Engineer: The target is methylglyoxal synthase from Bacillota, possibly just one domain of it, and the binder is a 66-residue minibinder.

Target sequence: MNIGLTAHNSKKTLLESFCIAYKGIFKKHTLIATNATANHIAKATGMKVTSLLPGQMGGSKQMQNMIANNDIDLVIFFHSADLEQDAESMNLAEISRLCDMYNIPLATNIATAESLVLCLDRGDMEWRDYK

Starting binder: QLDRLDASGATSDDVRRLKRSVRRILISDALLEQYAASNGLDPEDAATQLNEILQILDRAEARAAQ

The predicted pose of the binder on its target:
């Protein structure tokens, strides 16, 4: 399955640490992230991560376009209350709207992310591709 | 084969190294302030995040041992 990984600046270390903690699950799937996030996860874990453009060069928009094309099966987005609303920042409202539209599981906090990756590892998300 | 070997070894060492690093930060006011500034957090929120990281690592290790 294709997993989109993104975080606001104050949550990027939390996201990386989560990927380290659950590397045994993540290594079974295709990981997609903006350039800096992808490089940090790959360096820390040895996993292959599909790198998008840097966030300031349109990487956030690339991620949103993949979600809008139904190319992502699970989104993990650790957002901050100090959300910046510029073109280089991932927008929670837009990500949530797209995930609702395509019925994509979305985790915005650790508890939900942990629950969803465990569901993924059990095969409980195969229903996503049934049409 | 190399990807499988790297993943196995790197995962165990990465978890141990991360736990050690987090503990060092939590016991040092100077390191906690540096971590907080680097992550756009105040020190109290930074300490909360670091403790959450330790809990995630512990839970993930326990699940992997089942």
């Amino acid at each position: 399955m294709n997993i989109g990984l993104t975080a606001h600046n104050s949550k990027k270390t939390l996201l990386e640490s989560f990927c380290i903690a659950y590397k045994g699950i993540f290594k079974k799937h295709t990981l997609i992230a903006t350039n800096a996030t992808a490089n940090h996860i790959a360096k820390a874990t040895g996993m292959k991560v599909t790198s998008l453009l840097p966030g300031q060069m349109g990487g956030s928009k690339q991620m949103q376009n993949m979600i809008a094309n139904n190319d992502i099966d699970l989104v993990i987005f650790f957002h901050s209350a100090d959300l910046e609303q510029d073109a280089e920042s991932m927008n929670l409202a837009e990500i949530s709207r797209l995930c609702d539209m395509y019925n994509i599981p979305l985790a915005t906090n650790i508890a939900t992310a942990e629950s969803l990756v465990l569901c993924l590892d059990r095969g409980d998300m195969e229903w996503r591709d049934y049409k | 084969q190399l990807d499988r070997l790297d993943a196995s070894g790197a995962t165990s060492d990465d978890v141990r190294r991360l736990k050690r690093s987090v503990r060092r930060i939590l016991i040092s006011d100077a390191l906690l302030e540096q971590y907080a500034a680097s992550n756009g957090l105040d020190p109290e929120d930074a300490a909360t995040q670091l403790n959450e990281i330790l809990q995630i690592l512990d839970r993930a290790e326990a699940r992997a041992a089942q």

What is the site like?

Analyst: It is mostly helical. On the target, a loop around Ser10 leads into a stretch bearing Thr13, Leu14, Ser17, Ile20, Ala21, Tyr22, Lys23 and Ile25, with Ile110, Glu114, Leu118 and Asp121 alongside. The binder meets it mainly through helix 4, helped by helices 2 and 3 and a loop. Every structure and outcome here is computed rather than measured, so treat each as a plausible guess.

Engineer: The first step changes binder alanine 7 to valine, tyrosine 35 to phenylalanine, glutamine 49 to glutamate and leucine 57 to valine. Might that bind more poorly?

Analyst: Yes, poorer binding is expected, so the start remains the working design. Originally, Tyr35 rests on target Thr13, Leu57 on target Ala21, and Gln49 meets target Leu14 while hydrogen-bonding to the Ser10 backbone. Ala7 has no steady partner. The variant cannot be placed reliably. Glutamate lacks glutamine's hydrogen-bond donor, which may matter, but no change can be singled out.

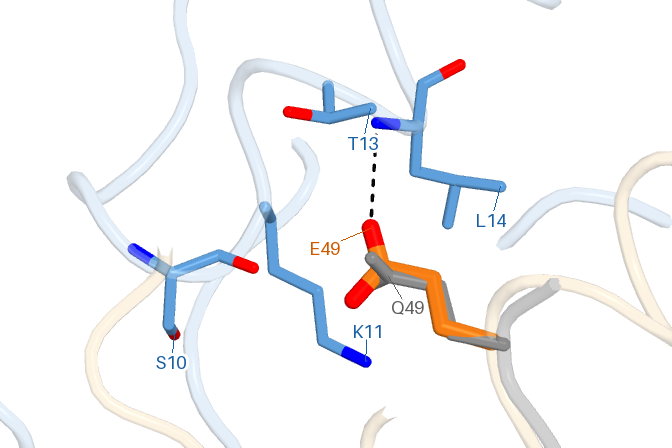
Glutamine 49 to glutamate near target Ser10 and Leu14, with the old side chain gray, the new one orange and target residues blue. Each close-up shows one of several predicted models, with close polar atoms joined by dashes; the discussion ignores those that don't recur across predictions.

Engineer: How would you characterise the impact of threonine 11 to asparagine with aspartate 14 to glutamate?

Analyst: The predicted bound state is essentially unaltered, and neither is kept. Binder loop residue 11 grazes target Ile20 and Lys23 either way, adding Ala21 and Gly24 as asparagine. In helix 2, Asp14 only brushes target Ile20, whereas the longer Glu14 forms a salt bridge with Lys23. A new contact need not bring a net gain.

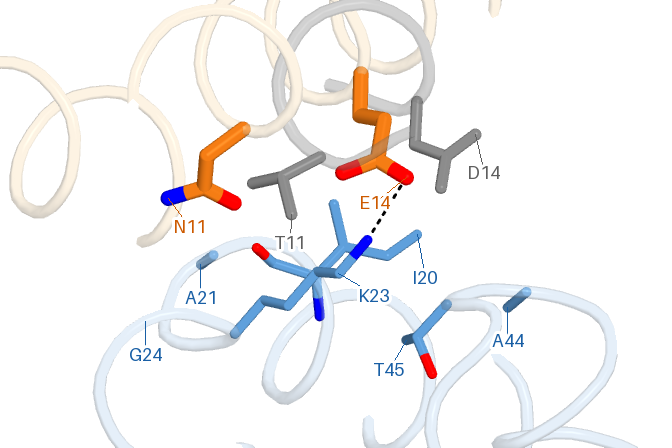
Aspartate 14 to glutamate and threonine 11 to asparagine, with target Ile20, Ala21, Lys23 and Gly24.

Engineer: Threonine 11 to asparagine, glutamate 52 to glutamine, leucine 57 to glycine and alanine 64 to leucine: keep or toss?

Analyst: Either, since modelled binding is about the same; the working design stays. Asn11 makes the same glancing contacts, and Gln52 lies against target Ile110 as Glu52 does. Gly57 gives up target Ala21, while Leu64, further along helix 4, newly reaches target Ile25. That loss and gain may offset each other.

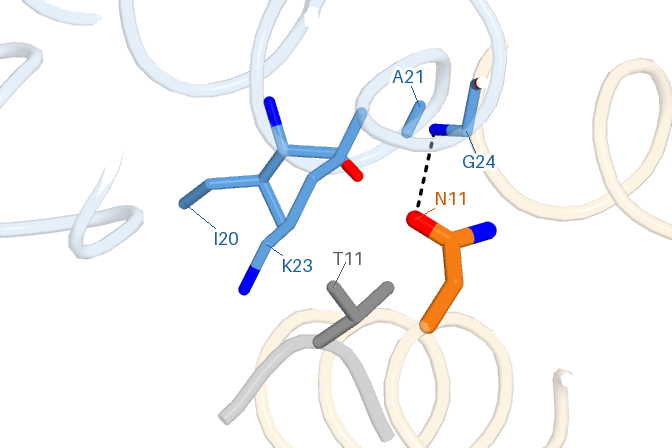
Threonine 11 to asparagine beside target Ile20, Ala21, Lys23 and Gly24.

Engineer: Might valine 15 to tryptophan weaken binding?

Analyst: Yes, weaker binding is predicted, so valine stays. This helix 2 residue only skims target Ile20, and with tryptophan no dependable bound arrangement emerges. Perhaps the large ring has too little room.

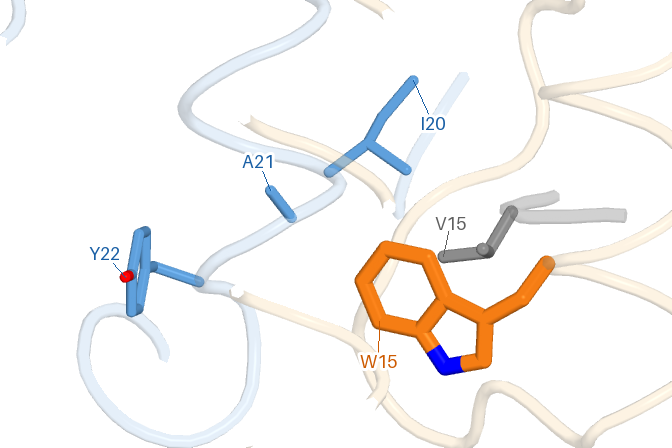
Valine 15 to tryptophan, laid onto the earlier pose, with target Ile20, Ala21 and Tyr22.

Engineer: What does tyrosine 35 to asparagine do to the bound state?

Analyst: The prediction is that it destabilises it, so the change is dropped. Tyr35 in helix 3 leans on target Thr13; with asparagine, the binder's placement is uncertain. A short polar amide probably cannot replace the ring's broad packing surface.

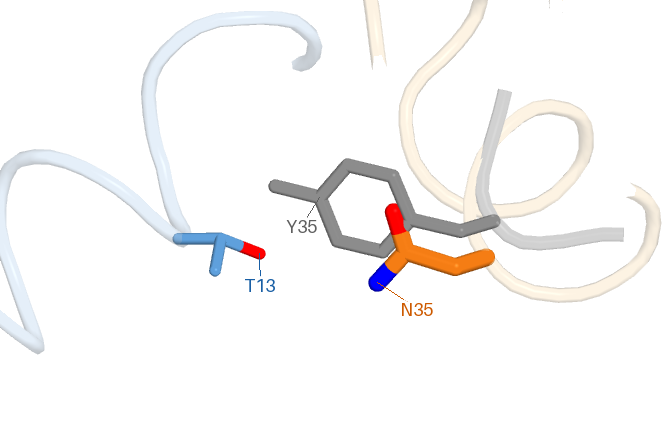
Tyrosine 35 to asparagine beside target Thr13.

Engineer: Glutamate 52 to arginine: keep or toss, binding-wise?

Analyst: Toss; predicted binding worsens greatly. Glu52 in helix 4 lies against target Ile110, and the variant has no trustworthy pose. A longer, positive side chain might be unwelcome near target Lys11, though that is only an inference.

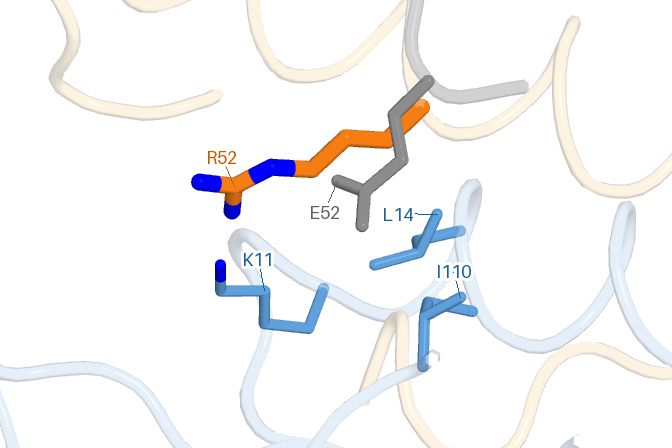
Glutamate 52 to arginine, laid onto the earlier pose, with target Lys11, Leu14 and Ile110.

Engineer: Take aspartate 14 to glutamate, valine 22 to threonine, threonine 48 to valine and glutamate 52 to glutamine. Might that variant bind more poorly?

Analyst: No; it is expected to bind better, and all four enter the working design. Glu14 again trades a light touch on target Ile20 for the Lys23 salt bridge. Gln52 now only grazes target Ile110 and Leu14, and binder positions 22 and 48 have no steady target contact before or after. Glu14 and Gln52 each appear in earlier neutral steps, so credit belongs to the combination.

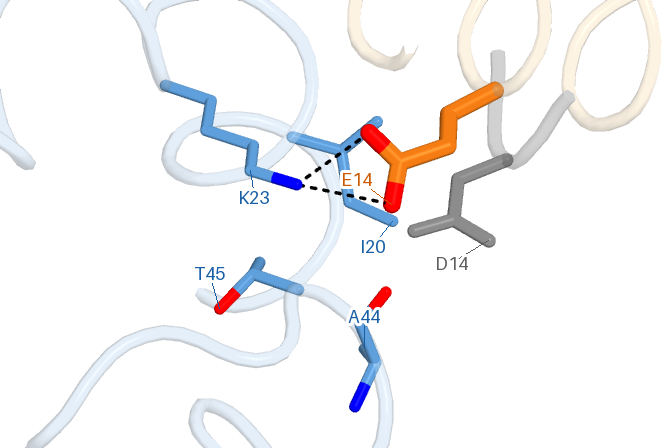
Aspartate 14 to glutamate near target Ile20 and Lys23.

Engineer: How does serine 21 to glutamate affect the bound state?

Analyst: The modelled bound state is greatly stabilised, and Glu21 is carried forward. Neither side chain at this helix 2 position steadily touches the target, so contacts do not explain it. Glutamate favors helices more than serine does and might steady the binder's own fold.

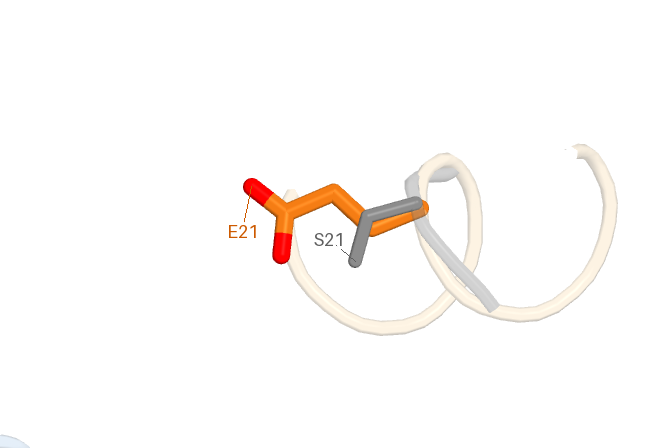
Serine 21 to glutamate, with no target residue close enough to draw.

Engineer: Keep or toss leucine 41 to phenylalanine?

Analyst: Toss; computed binding is far worse. Both residues sit against target Ser10 from the binder's loop, so the contacts offer no explanation. The rigid ring may fit less well than branched leucine.

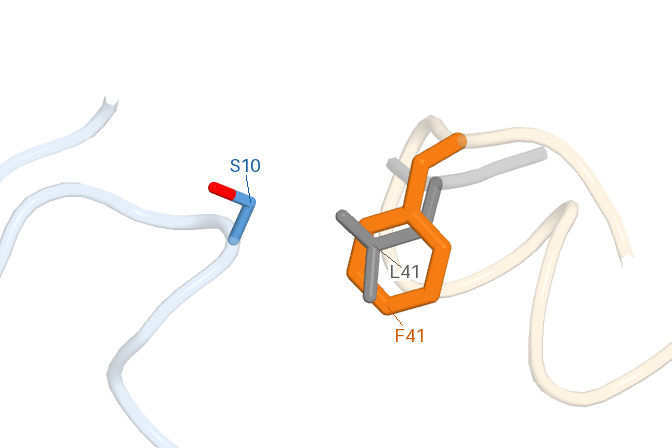
Leucine 41 to phenylalanine beside target Ser10.

Engineer: Would you expect poorer binding from leucine 41 to histidine?

Analyst: Yes, much poorer binding is predicted, and Leu41 stays. Histidine replaces packing against target Ser10 with a hydrogen bond to its backbone, while binder Ile53 loses target Leu14. With both rings faring badly, leucine's shape seems to matter more than an added hydrogen bond.

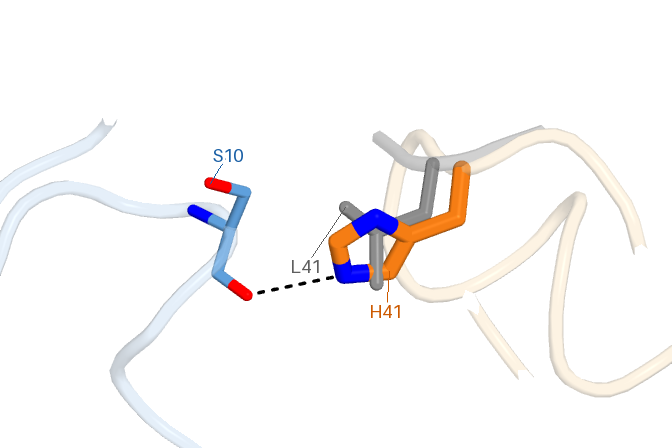
Leucine 41 to histidine beside target Ser10.

Engineer: How would you characterise the effect of tyrosine 35 to threonine?

Analyst: The computed complex is destabilised, so tyrosine remains. Threonine no longer holds the contact with target Thr13. As with asparagine, a short side chain apparently cannot span the gap, and threonine's branching near the backbone also suits helices poorly.

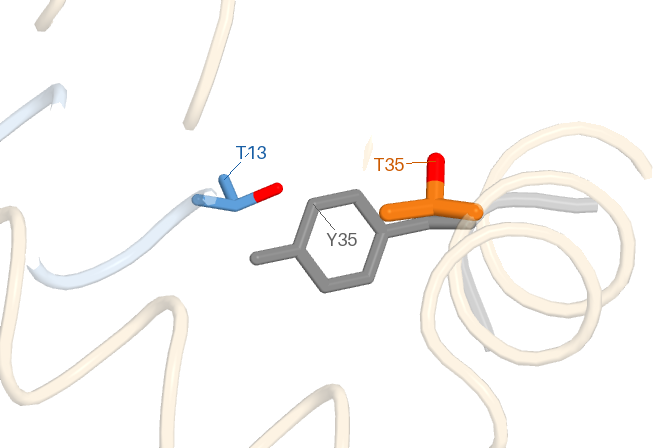
Tyrosine 35 to threonine beside target Thr13.

Engineer: Leucine 18 to phenylalanine: keep or toss?

Analyst: Toss; predicted binding worsens. From helix 2, either side chain covers target Ser17 and Ile20, so the partners alone do not account for it. Leucine may simply follow that surface better than a flat ring.

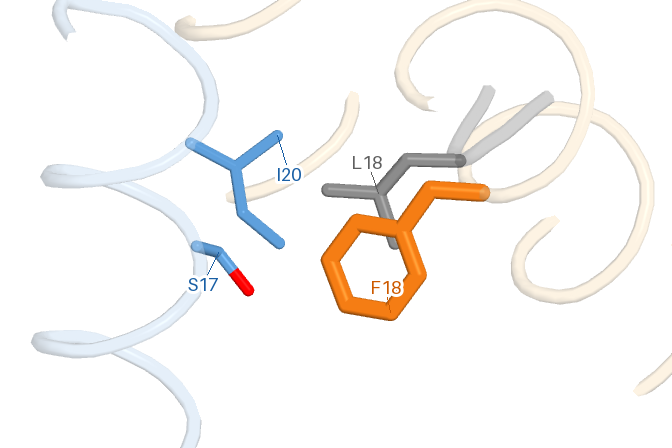
Leucine 18 to phenylalanine with target Ser17 and Ile20.

Engineer: Might glutamate 14 to aspartate with leucine 57 to phenylalanine bind less well?

Analyst: Yes, far weaker binding is expected, and neither is adopted. The shorter Asp14 loses the bridge to target Lys23. Phe57 spreads from target Ala21 onto Ser17 and Ile20, but binder Leu18, Ile53 and Ala60 lose target Ser17, Leu14 and Tyr22, respectively. The ring may wedge its neighbours away, though the two changes are not separated.

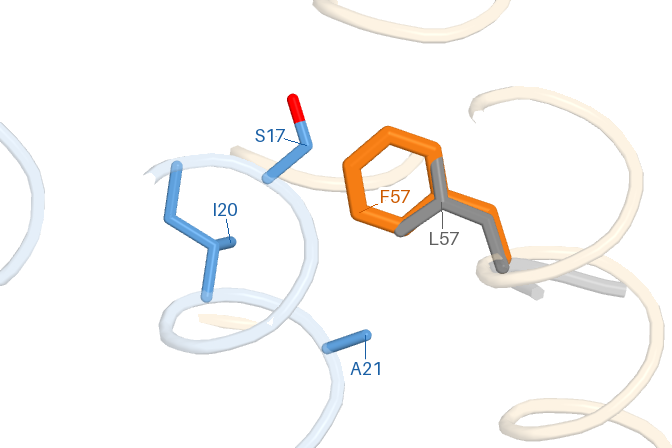
Leucine 57 to phenylalanine with target Ser17, Ile20 and Ala21.

Engineer: What is the impact of aspartate 3 to glycine, aspartate 6 to leucine, alanine 60 to leucine and arginine 63 to proline?

Analyst: The predicted bound state is strongly destabilised, and all are discarded. In the working design, Asp3 and Asp6 have no steady target partners, Ala60 nestles against target Ala21 and Tyr22, and Arg63 hydrogen-bonds to that tyrosine and touches target Leu118. The variant's position is unresolved. Leucine could crowd a close fit, and proline could disrupt helix 4.

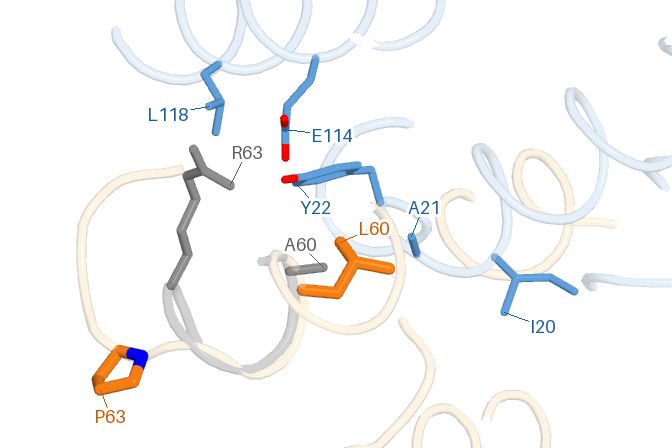
Arginine 63 to proline and alanine 60 to leucine, laid onto the earlier pose, with target Ala21, Tyr22 and Leu118.

Engineer: Valine 15 to alanine with arginine 63 to tyrosine: keep or toss?

Analyst: Keep; modelled binding improves, and both join the working design. Val15 brushes target Ile20 and Ala21, and Ala15 only Ile20. Tyr63 gives up arginine's hydrogen bond to target Tyr22 but retains Leu118, gains Ile25 and Asp121, and hydrogen-bonds to that aspartate. A ring with a hydroxyl tip suits a nonpolar patch with an acidic edge, although alanine may also contribute.

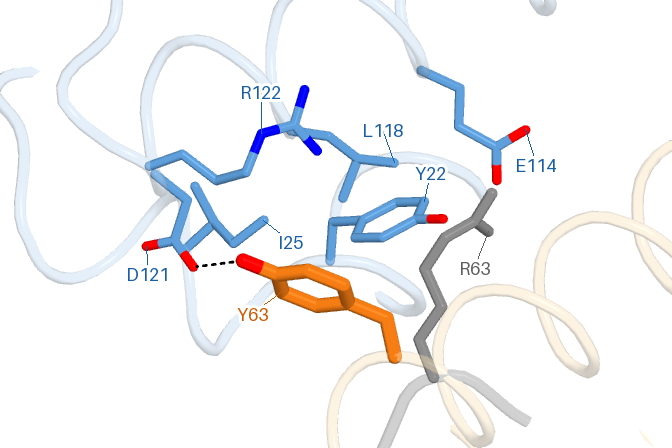
Arginine 63 to tyrosine with target Tyr22, Ile25, Leu118 and Asp121.

Engineer: Consider alanine 15 to leucine, isoleucine 53 to proline, arginine 59 to glutamate and alanine 60 to isoleucine. Might binding be poorer?

Analyst: Yes, it is predicted to be far poorer, so none is kept. Beforehand, Ala15 grazes target Ile20, Ile53 meets target Ser17, Arg59 forms a salt bridge with target Glu114, and Ala60 sits against target Ala21 and Tyr22. Afterwards there is no reliable pose. A mid-helix proline, like charges facing each other and extra bulk are all plausible causes.

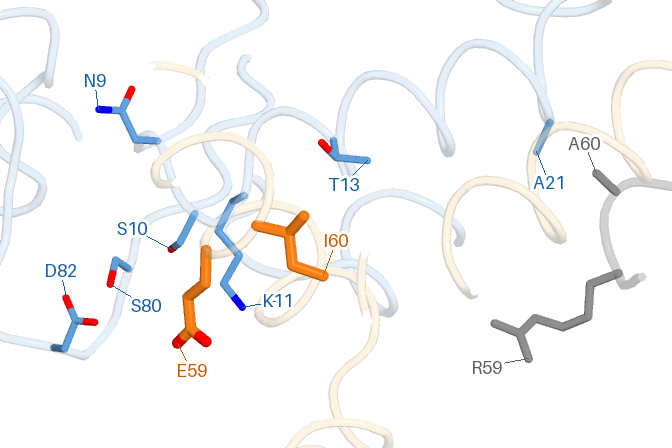
Arginine 59 to glutamate and alanine 60 to isoleucine, laid onto the earlier pose, with target residues including Ser10, Thr13 and Ala21.

Engineer: How does the bound state respond to leucine 18 to proline?

Analyst: It is heavily destabilised in the prediction, so Leu18 stays. Proline loses target Ser17 and Ile20. Binder Glu14 also loses its bridge to target Lys23, and Gln49 its packing with target Leu14, although Gln52 settles against target Ile110. Proline lacks the backbone hydrogen a helix needs, so distortion of helix 2 may spread across the interface.

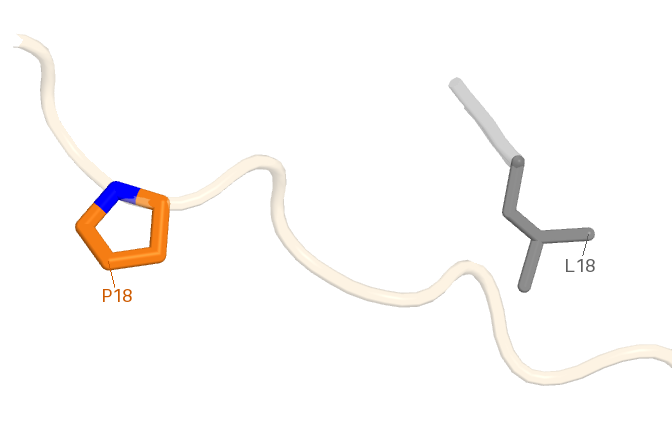
Leucine 18 to proline, with the old binder laid onto the new pose and no target residue close enough to draw.

Engineer: Leucine 57 to proline: keep or toss?

Analyst: Toss; expected binding falls sharply. Leu57 rests on target Ala21, and the variant cannot be positioned with confidence. Glycine loses that contact in an earlier neutral combination, so disruption of helix 4 seems likelier than lost packing alone.

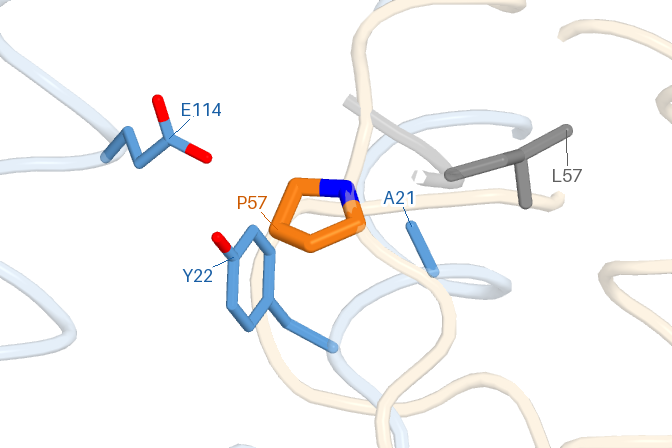
Leucine 57 to proline, laid onto the earlier pose, with target Ala21, Tyr22 and Glu114.

Engineer: Which design comes out best overall?

Analyst: The one carrying Glu14, Ala15, Glu21, Thr22, Val48, Gln52 and Tyr63. It is predicted to bind far better than the start, with a confidently modelled interface.

Final binder: QLDRLDASGATSDEARRLKRETRRILISDALLEQYAASNGLDPEDAAVQLNQILQILDRAEAYAAQ

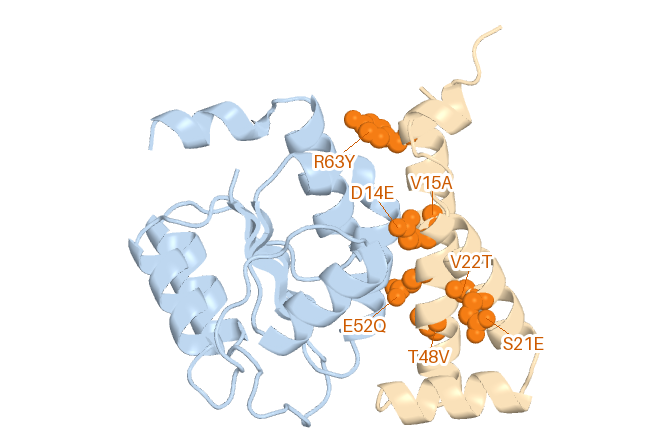
The whole final complex, with the target pale blue, the binder pale orange and side chains that differ from the start as orange spheres.

Engineer: So what does this target want from a binder?

Analyst: The predictions favor an intact helix 4 with a nonpolar face: Ile53 against target Ser17, Ile56 against target Phe18 and Ile110, Leu57 against target Ala21, and small Ala60 against target Ala21 and Tyr22. Along the same helix, Gln49 hydrogen-bonds to the target's Ser10 backbone, positive Arg59 pairs with target Glu114, and Tyr63 covers target Ile25 and Leu118 while bonding to Asp121.

Elsewhere on the binder, they favor leucine over rings at 18 and 41, and large Tyr35 beside hydrogen-bonding Asn39 at target Thr13. Glu14 is long enough to reach target Lys23, and Glu21 brings a large predicted gain without steady target contact.

They disfavor proline in the contacting helices, tryptophan at 15, short side chains at 35 and arginine at 52. Extra bulk at 57 or 60 and a negative charge at 49 or 59 also look risky, though that evidence comes only from combined changes.